# An antibody Fv against a Synechococcales Nif11 domain-containing protein

The target is a Nif11 domain-containing protein from Synechococcales: MSSNAAALYAQISSNPEQTQALFRQALQDPSGAMESICGLGKQLGLPVTPEDVRTHLASLDDDDSNRWLVKARGGL

The starting Fv, numbered sequentially along each chain, is: VH: QVQLQQSGPRLVRPSQTLSLTCAISGDSISTTSAHWSWIRQSPSRGLEWLGRTYYSSKWSNDYAVSVKSRITVNPDTSRNQFTLQLNSVTPEDTALYYCARNLEEDPDDPSRALAYWGQGTLVTVSS VL: QSALTQPASVSGSPGQSITISCTGTSSGGVRMGLVNWYQQHPDKAPKVLLYEVSKRPSGVSSRFSGSKSGNTASLTISGLQAEDQADYHCSSLTSTELTVFGGGTKLTVL

Co-folded model of the target and the binder:
């Protein structure tokens, strides 16, 4: 499990406006949202692949992670 | 509003392919919020989700582990329908088959709960 | 094969409250925060009663409520009525987003 994915998740989750913007994107464009997440990781020095993101989300079962899994139409 | 109408043969011989169709009205199969599933029900196994197809920038599928090697679920956008193909059937595949769509109570809060169901098709696998 | 365990049957008298449990087993990493509940009358397709543990779709009676504690989700039916006699199924997602159902519970109303 990538420690970069965990750190990126924490950074995104600490920023409510960024979290909401990514959720809105994911509702209509999950692959674009995944690209945005991975781009943000690169920008923050936390490079991740889409698989790193999915693996990290799969390791969680809290309200926020469930929101990402269910509300990103077509899955993240 | 969303209605699902199933069709397909009700008797299939062992080793053949089971094929069912689910026609959609009141919605588009290409709706990005929608997941289109097949489920079956038998006395010995109860309800068993088999797989789904959905459109999210591209067509994707998820399949239950128990049938992954034998199942295909295909969208047909020109006819607004989706199909189940289950290869190499045995009598253990005898069941009542349903198609279903997920619940979308709020456009901003879609769910994976299965809210719209077809009428069901009892398929018997027998020689 | 089910990662979700339900009692095979429960019973109650009209006017009583009853609870049906749905417990995650260790395999598959079932997300108990995403449990859905269905009611199924004989010869009918299942109908959603609750989704995501406790959310009630439009048109479903408030007599149906849901909760979870640990790895067990519960459906409570208050003010039991004869027409509540049916099969009840729970379902949820695995960590890999596959849908699983519990084995089902037959509710008998006295």
């Amino acid at each position: 499990m990538s420690s970069n994915a965990a750190a990126l998740y924490a950074q995104i989750s600490s920023n409510p406006e960024q979290t909401q913007a990514l959720f809105r994107q994911a509702l209509q464009d999950p692959s674009g949202a995944m690209e945005s997440i991975c781009g943000l990781g690169k920008q923050l020095g936390l490079p991740v692949t889409p698989e790193d993101v999915r693996t990290h989300l799969a390791s969680l079962d809290d309200d926020d992670s469930n929101r990402w899994l269910v509300k990103a139409r077509g899955g993240l | 509003q969303v209605q699902l109408q199933q069709s397909g043969p009700r008797l299939v011989r062992p080793s053949q392919t089971l094929s069912l169709t689910c026609a959609i009205s009141g919605d588009s199969i290409s709706t990005t919020s929608a997941h289109w599933s097949w489920i079956r029900q038998s006395p010995s196994r109860g309800l068993e989700w088999l797989g789904r197809t959905y459109y999210s920038s591209k067509w994707s599928n998820d399949y239950a582990v128990s049938v992954k090697s034998r199942i295909t679920v295909n969208p047909d956008t020109s006819r607004n329908q989706f199909t189940l193909q289950l290869n190499s059937v045995t009598p253990e595949d005898t069941a009542l088959y349903y198609c279903a769509r997920n619940l979308e109570e709020d456009p901003d809060d879609p769910s994976r709960a299965l809210a719209y169901w077809g009428q069901g098709t009892l398929v018997t696998v027998s020689s | 094969q089910s990662a979700l365990t339900q009692p095979a049957s429960v019973s109650g008298s009209p006017g009583q409250s009853i609870t049906i449990s749905c417990t995650g087993t260790s395999s598959g990493g079932v997300r108990m925060g995403l449990v859905n509940w269905y009611q199924q009358h004989p010869d009918k397709a299942p109908k959603v009663l609750l989704y995501e543990v406790s959310k009630r779709p439009s048109g479903v009676s408030s007599r149906f409520s849901g909760s979870k504690s640990g790895n067990t989700a519960s459906l409570t039916i208050s003010g039991l009525q004869a027409e509540d006699q049916a099969d009840y199924h729970c379902s949820s997602l695995t960590s890999t987003e596959l849908t699983v159902f519990g084995g089902g519970t037959k509710l008998t109303v006295l």

All structures and binding effects here are model predictions, and experiments might show otherwise.

## The heavy and light CDR3 loops

The first variant combines heavy Arg112Pro with light Glu97Gly, and predicted binding is stronger. The starting design cannot be placed reliably on the target. Now heavy Pro112 rests against target Val70, and light Gly97 grazes target Leu69 and Gly74. Removing long, charged side chains plausibly suits this nonpolar stretch of helix, though neither mutation can be credited separately. The variant becomes the incumbent, the best design so far and the base for further mutations.

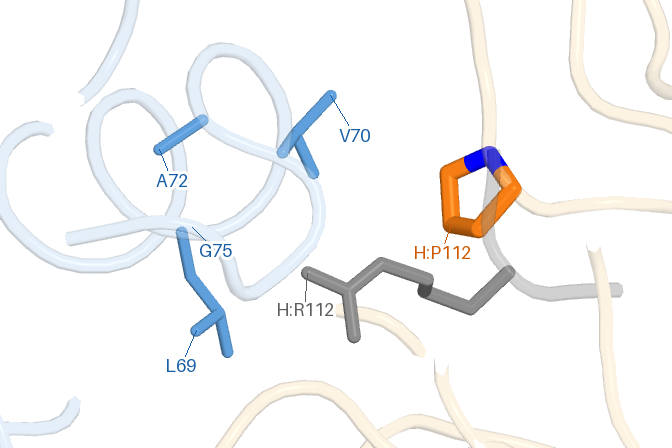
Heavy Arg112Pro near target Leu69 and Val70, with the old side chain gray, the new one orange and target residues blue. Throughout, dashed lines are the polar contacts of just the one model drawn; the text counts only contacts that most of the models share.

## The CDR2 loops and heavy Asp108

Heavy Ser56Asp with light Glu52Ala underperforms in silico. In the incumbent, heavy Ser56 hydrogen-bonds to target Arg73 and the backbone of target Leu27, Gln28 and Asp29, while light Glu52 forms a salt bridge with target Arg67. The variant has no dependable placement. Alanine cannot keep the salt bridge, and aspartate may be repelled by target Asp29, so either could be responsible.

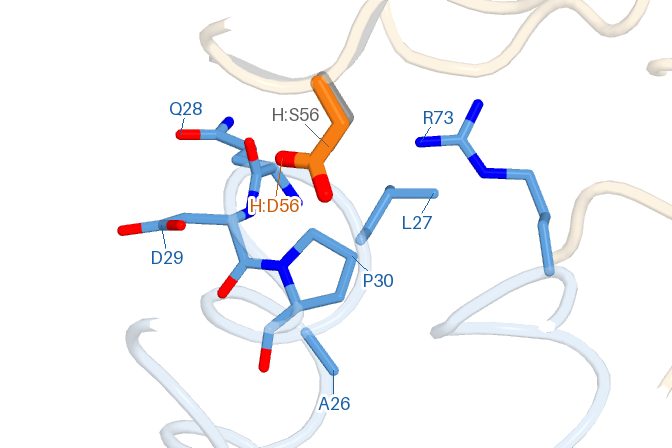
Heavy Ser56Asp, overlaid on the incumbent's pose, with target Leu27, Gln28, Asp29 and Arg73.

With heavy Tyr54Val and heavy Asp108Gly, predicted affinity is lower. Heavy Tyr54 lies against target Arg73 and hydrogen-bonds to its backbone, and the backbone of heavy Asp108 bonds to target Lys71. After the mutations, the binding geometry is uncertain. Valine lacks tyrosine's reach and hydroxyl, and glycine may loosen heavy CDR3.

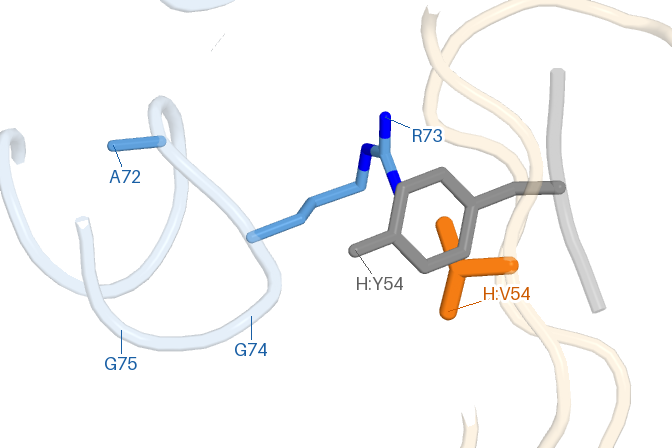
Heavy Tyr54Val beside target Ala72 through Gly75.

Heavy Asp108Tyr alone is predicted to be damaging. Tyrosine could in principle keep the backbone bond to target Lys71, yet the complex no longer settles into a reliable arrangement. That contact does not explain the loss; perhaps aspartate's size or charge helps position the loop.

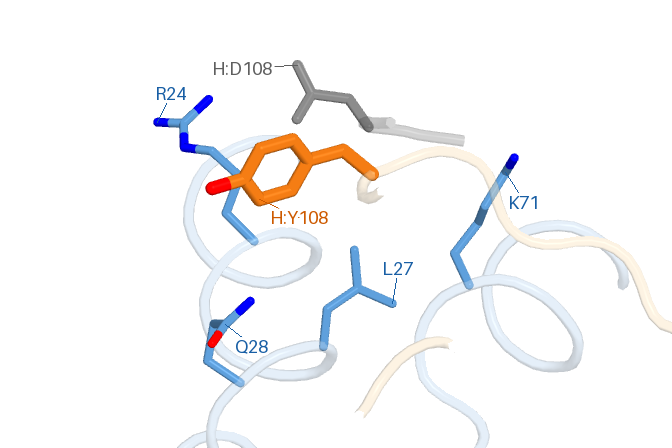
Heavy Asp108Tyr with target Arg24, Leu27, Gln28 and Lys71.

## Heavy CDR1, heavy CDR3 and light Leu34

Pairing heavy His35Tyr with heavy Pro107Met improves predicted binding. Heavy His35 leans against target Arg73; tyrosine keeps that contact and, with its longer reach, adds a hydrogen bond to the backbone of target Val70. Heavy Pro107 only brushes target Leu27, and methionine has no consistent partner. Elsewhere, heavy Thr32 gains contact with target Leu27, and light Arg31 bonds to the backbone of target Ser65. Both mutations enter the incumbent.

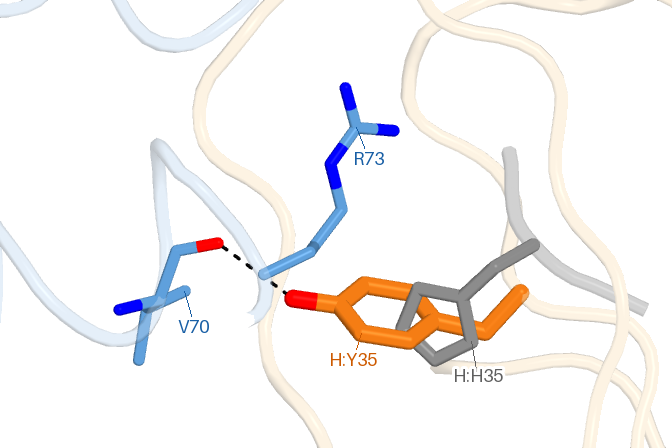
Heavy His35Tyr beside target Val70 and Arg73.

Heavy Asp109Leu with light Leu34His makes predicted binding far weaker. In the incumbent, heavy Asp109 forms a salt bridge with target Lys71, and light Leu34 sits against target Asn66 and Val70. The variant cannot be positioned with confidence. It removes a charge pair and puts a polar ring at a partly nonpolar contact, and both changes may be costly.

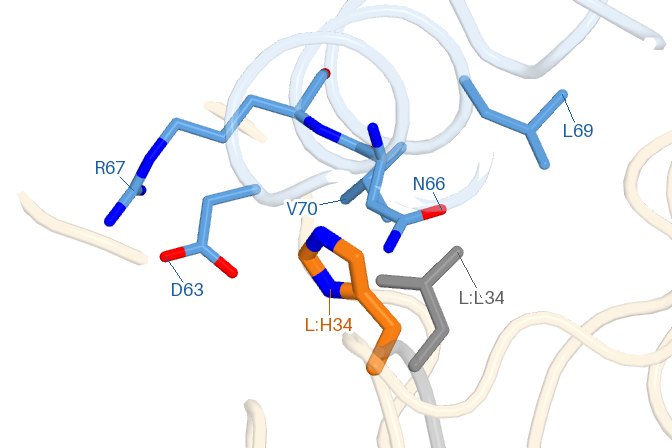
Light Leu34His near target Asn66, Arg67 and Val70.

The reversion heavy Met107Pro leaves predicted binding essentially unchanged. Proline regains its faint touch on target Leu27, where methionine has none, and the recently gained contacts of heavy Thr32 and light Arg31 disappear. Those contacts therefore seem to matter little, which points to heavy Tyr35 as the source of the earlier gain. The incumbent keeps heavy Met107.

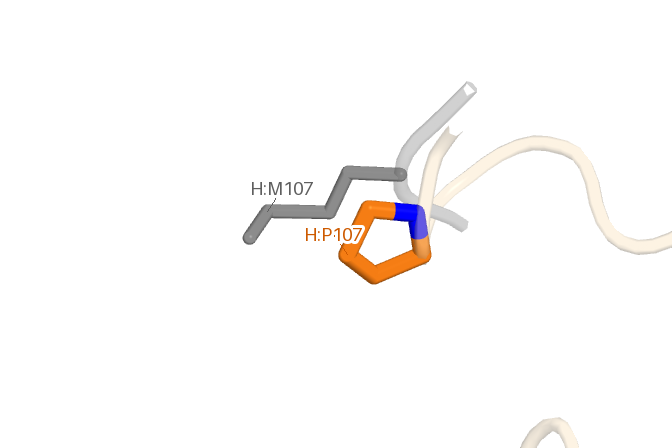
Heavy Met107Pro, with no target residue close enough to draw.

## Light CDR3 and the contacts around target Val70

Light Leu93Asp with light Thr96Arg lowers predicted affinity. Light Leu93 meets target Leu69, whereas the aspartate lies against target Val70. Light Thr96 skims target Leu69 and Gly74, while the arginine finds no lasting contact. Other contacts shift too: heavy Tyr35 gains a bond to the backbone of target Gly74, for example, but heavy Thr32 loses its packing against target Leu27 and Gln28. A carboxylate is probably a poor replacement for leucine on this hydrophobic patch, though its effect is not isolated.

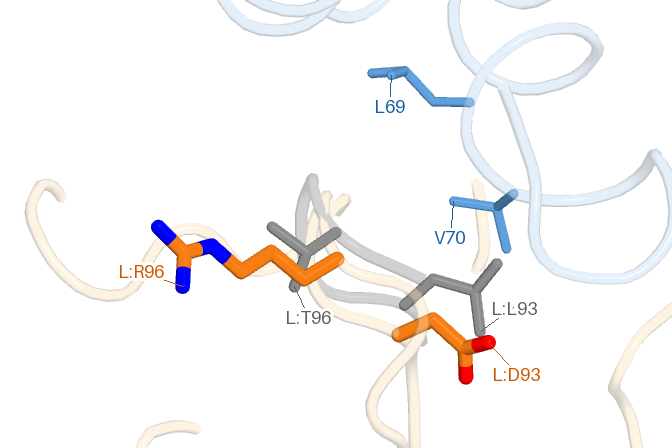
Light Leu93Asp and Thr96Arg with target Leu69 and Val70.

Predicted binding is reduced by heavy Tyr35Phe together with heavy Asp108Ile. Phenylalanine stays against target Arg73 but has no hydroxyl to offer the backbone of target Val70. Heavy Asp108, which in this incumbent touches target Leu27 and bonds through its backbone to target Lys71, gives way to an isoleucine that scarcely reaches that lysine. Either lost hydrogen bond could contribute.

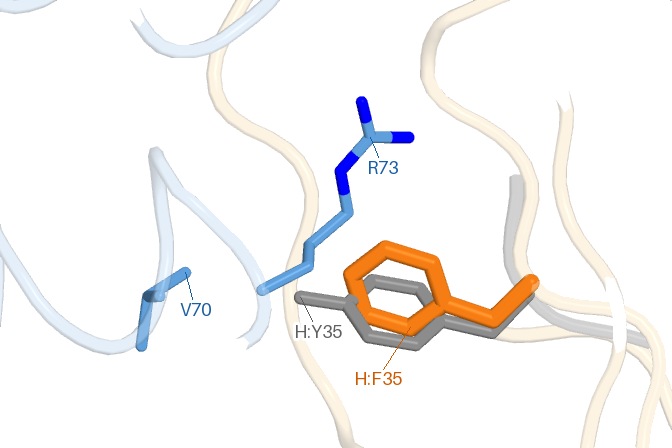
Heavy Tyr35Phe beside target Val70 and Arg73.

## Light CDR1

Light Arg31Asn with light Gly33His is predicted to be severely damaging. Light Arg31 hydrogen-bonds to the backbone of target Leu57, Leu60 and Ser65 and the side chains of target Ser65 and Asn66, while lying along target Asp61 and Leu69. The backbone of light Gly33 bonds to target Asp61. No trustworthy pose emerges for the variant. Asparagine is probably too short to span arginine's network, and histidine may not fit where glycine does.

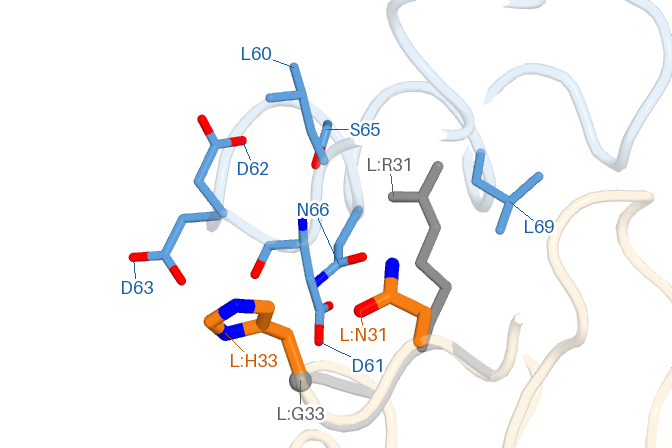
Light Arg31Asn and Gly33His, overlaid on the incumbent's pose, near target Leu60, Asp61, Ser65 and Asn66.

Light Arg31Tyr with light Met32His gives much lower predicted affinity. The same arginine network is at stake, along with a backbone bond from light Met32 to target Asp61, and the variant's placement is again unresolved. Tyrosine offers bulk but lacks arginine's charge and spread of hydrogen-bond donors. Losing light Arg31 is the likeliest shared cause in these two variants, although each carries another mutation.

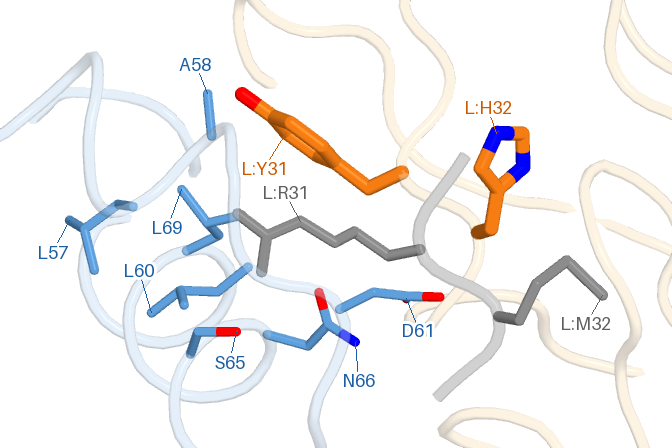
Light Arg31Tyr and Met32His with target Leu57, Leu60, Asp61, Ser65 and Asn66.

## Around target Arg73 and Leu27 to Asp29

Heavy Tyr54Glu underperforms the incumbent in silico. Glutamate stays against target Arg73 and trades tyrosine's bond to that residue's backbone for a salt bridge. Its neighbours, however, lose contacts: heavy Thr32 and Ser57 with target Gln28, and heavy Ser56 with target Arg73. The aromatic ring may support the surrounding fit, and a new salt bridge need not repay what it disturbs.

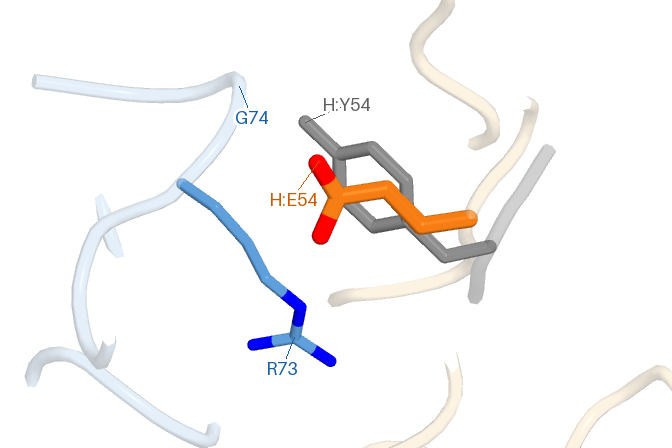
Heavy Tyr54Glu beside target Arg73 and Gly74.

With heavy Asp108Asn and light Ser95Gly, predicted binding is weaker. Asparagine preserves the backbone bond to target Lys71, but both it and heavy Thr32 come away from target Leu27. Light Ser95 rests on target Ala58, whereas glycine makes only glancing contact with target Ala58 and Leu69. Looser packing at either site could explain the decline.

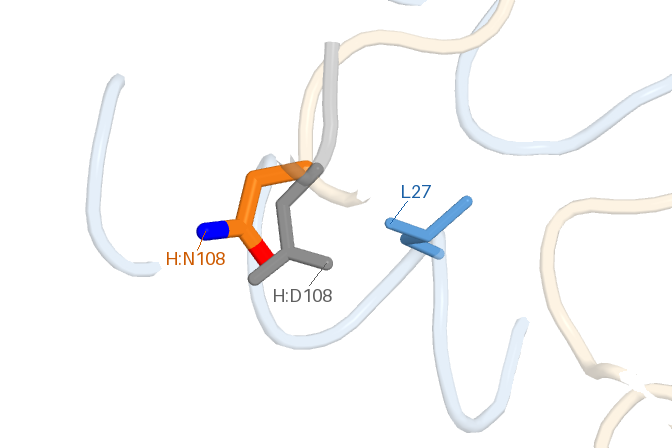
Heavy Asp108Asn near target Leu27.

Heavy Tyr35Asp makes predicted binding far stronger. Tyrosine's packing against target Arg73 and its bond to the backbone of target Val70 give way to a salt bridge with that arginine, against which heavy Arg52 now also settles. Some hydrogen bonds vanish, from heavy Tyr54 and Ser56 to target Arg73 and from light Arg31 to the backbone of target Ser65. A well-placed carboxylate appears to outweigh these losses. Since glutamate at heavy 54 pairs with the same arginine without benefit, the location of the charge seems decisive. Heavy Asp35 joins the incumbent.

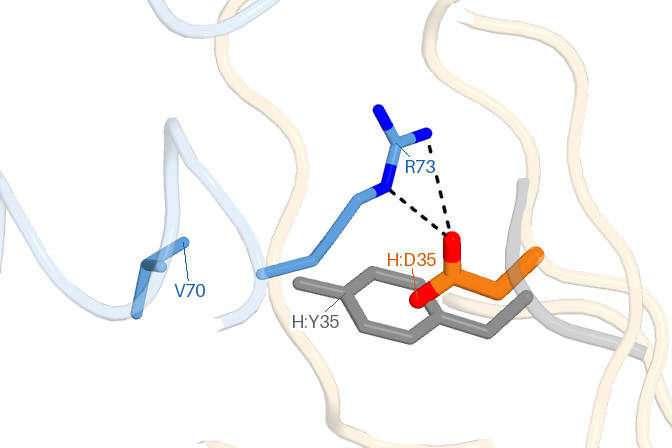
Heavy Tyr35Asp beside target Val70 and Arg73.

Heavy Thr32Ser with heavy Asp35Ser sharply reduces predicted binding. Heavy Ser32 retains the backbone bond to target Arg73 but exchanges threonine's packing against target Leu27 and Gln28 for a hydrogen bond to that glutamine. Heavy Ser35 hardly reaches target Arg73, so the salt bridge is gone, and heavy Arg52 loses its hold there too. Hydrogen bonds gained by heavy Tyr54 and light Arg31 evidently do not compensate.

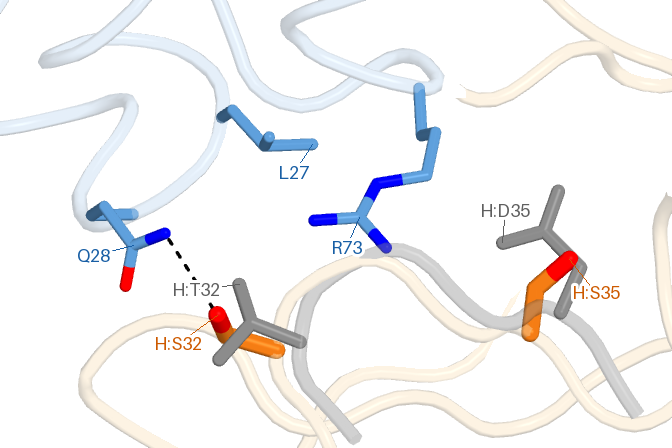
Heavy Thr32Ser and Asp35Ser with target Leu27, Gln28 and Arg73.

Heavy Ser57Ala is predicted to be tolerated, with no clear gain or loss. Both residues make a backbone-to-backbone hydrogen bond with target Gln28 and sit against target Asp29, so the hydroxyl appears dispensable. The incumbent retains serine.

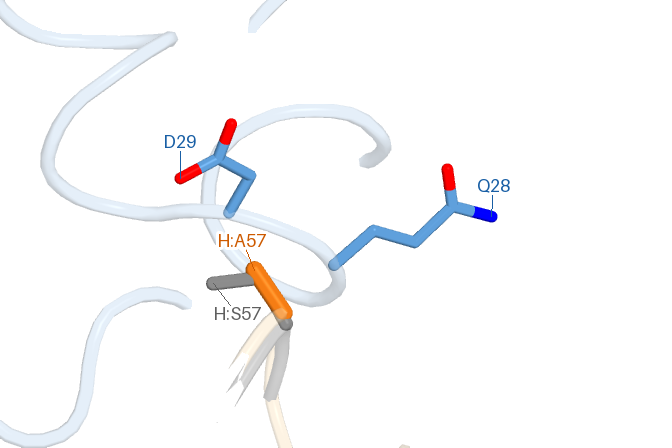
Heavy Ser57Ala beside target Gln28 and Asp29.

For heavy Asp35Ser with heavy Tyr54Lys, predicted affinity is far lower. Serine gives up the salt bridge to target Arg73 and makes no stable contact. Lysine lies against that arginine, as tyrosine does, and adds a bond to its backbone. Heavy Tyr55 and Ser56 gain contacts, but heavy Arg52 parts from target Arg73 and heavy Pro112 from target Val70. Both variants with heavy Ser35 suggest that the missing salt bridge is a major cost, though here lysine's positive charge may add to it.

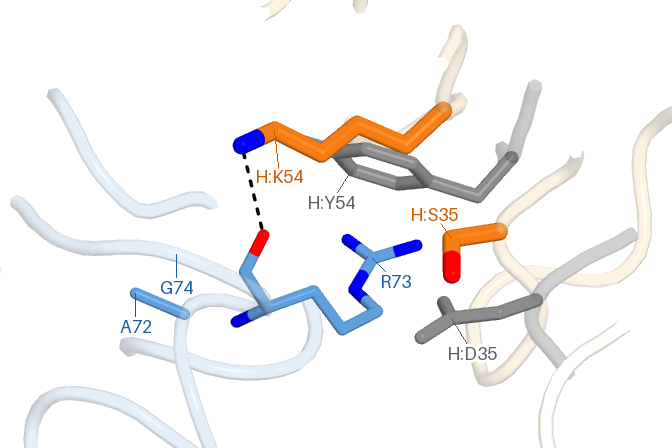
Heavy Tyr54Lys and Asp35Ser near target Ala72, Arg73 and Gly74.

## The whole interface

The best design carries heavy His35Asp (by way of tyrosine), heavy Pro107Met, heavy Arg112Pro and light Glu97Gly. It far outperforms the starting design in silico, and its interface is predicted with confidence.

Its sequence is: VH: QVQLQQSGPRLVRPSQTLSLTCAISGDSISTTSADWSWIRQSPSRGLEWLGRTYYSSKWSNDYAVSVKSRITVNPDTSRNQFTLQLNSVTPEDTALYYCARNLEEDMDDPSPALAYWGQGTLVTVSS VL: QSALTQPASVSGSPGQSITISCTGTSSGGVRMGLVNWYQQHPDKAPKVLLYEVSKRPSGVSSRFSGSKSGNTASLTISGLQAEDQADYHCSSLTSTGLTVFGGGTKLTVL

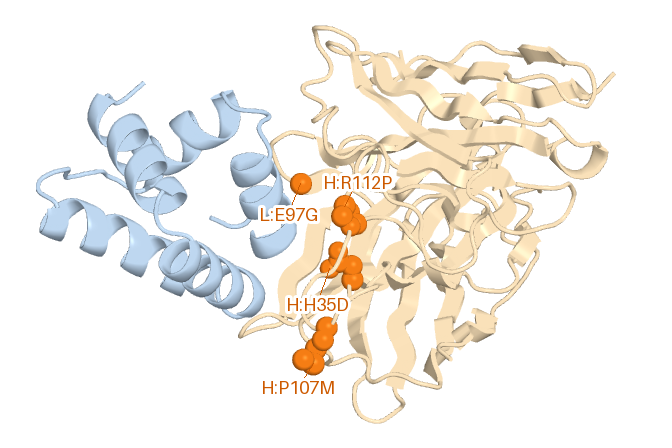
The whole final complex, with the target pale blue, the binder pale orange and side chains that differ from the start as orange spheres.

The predictions most clearly favor a short, acidic side chain at heavy 35, paired with target Arg73. Heavy Thr32, Ala34, Arg52 and Tyr54 surround that arginine, and tyrosine is preferred to glutamate at heavy 54. Nearby, small residues at heavy 56 and 57 follow the target backbone from Leu27 to Asp29, with serine and alanine serving about equally at heavy 57.

Along the target helix, the favored binder meets charge with opposite charge and nonpolar surface with nonpolar side chains. Heavy Asp109 pairs with target Arg67 and Lys71, and light Glu52 with target Arg67. Heavy Pro112 and light Leu34 cover target Val70, and light Leu93 covers target Leu69. Light Arg31 supplies a long hydrogen-bond donor that reaches the backbone of target Leu57 and Leu60. These preferences rest on paired mutations, so each is less certain individually.

The predictions argue against removing those acidic partners, putting polar or charged groups on the hydrophobic patch, or replacing light Arg31 or heavy Asp108. Heavy 107, by contrast, accepts proline or methionine. An added hydrogen bond or salt bridge is not favored in itself, since its value appears to depend on where it sits and what it displaces.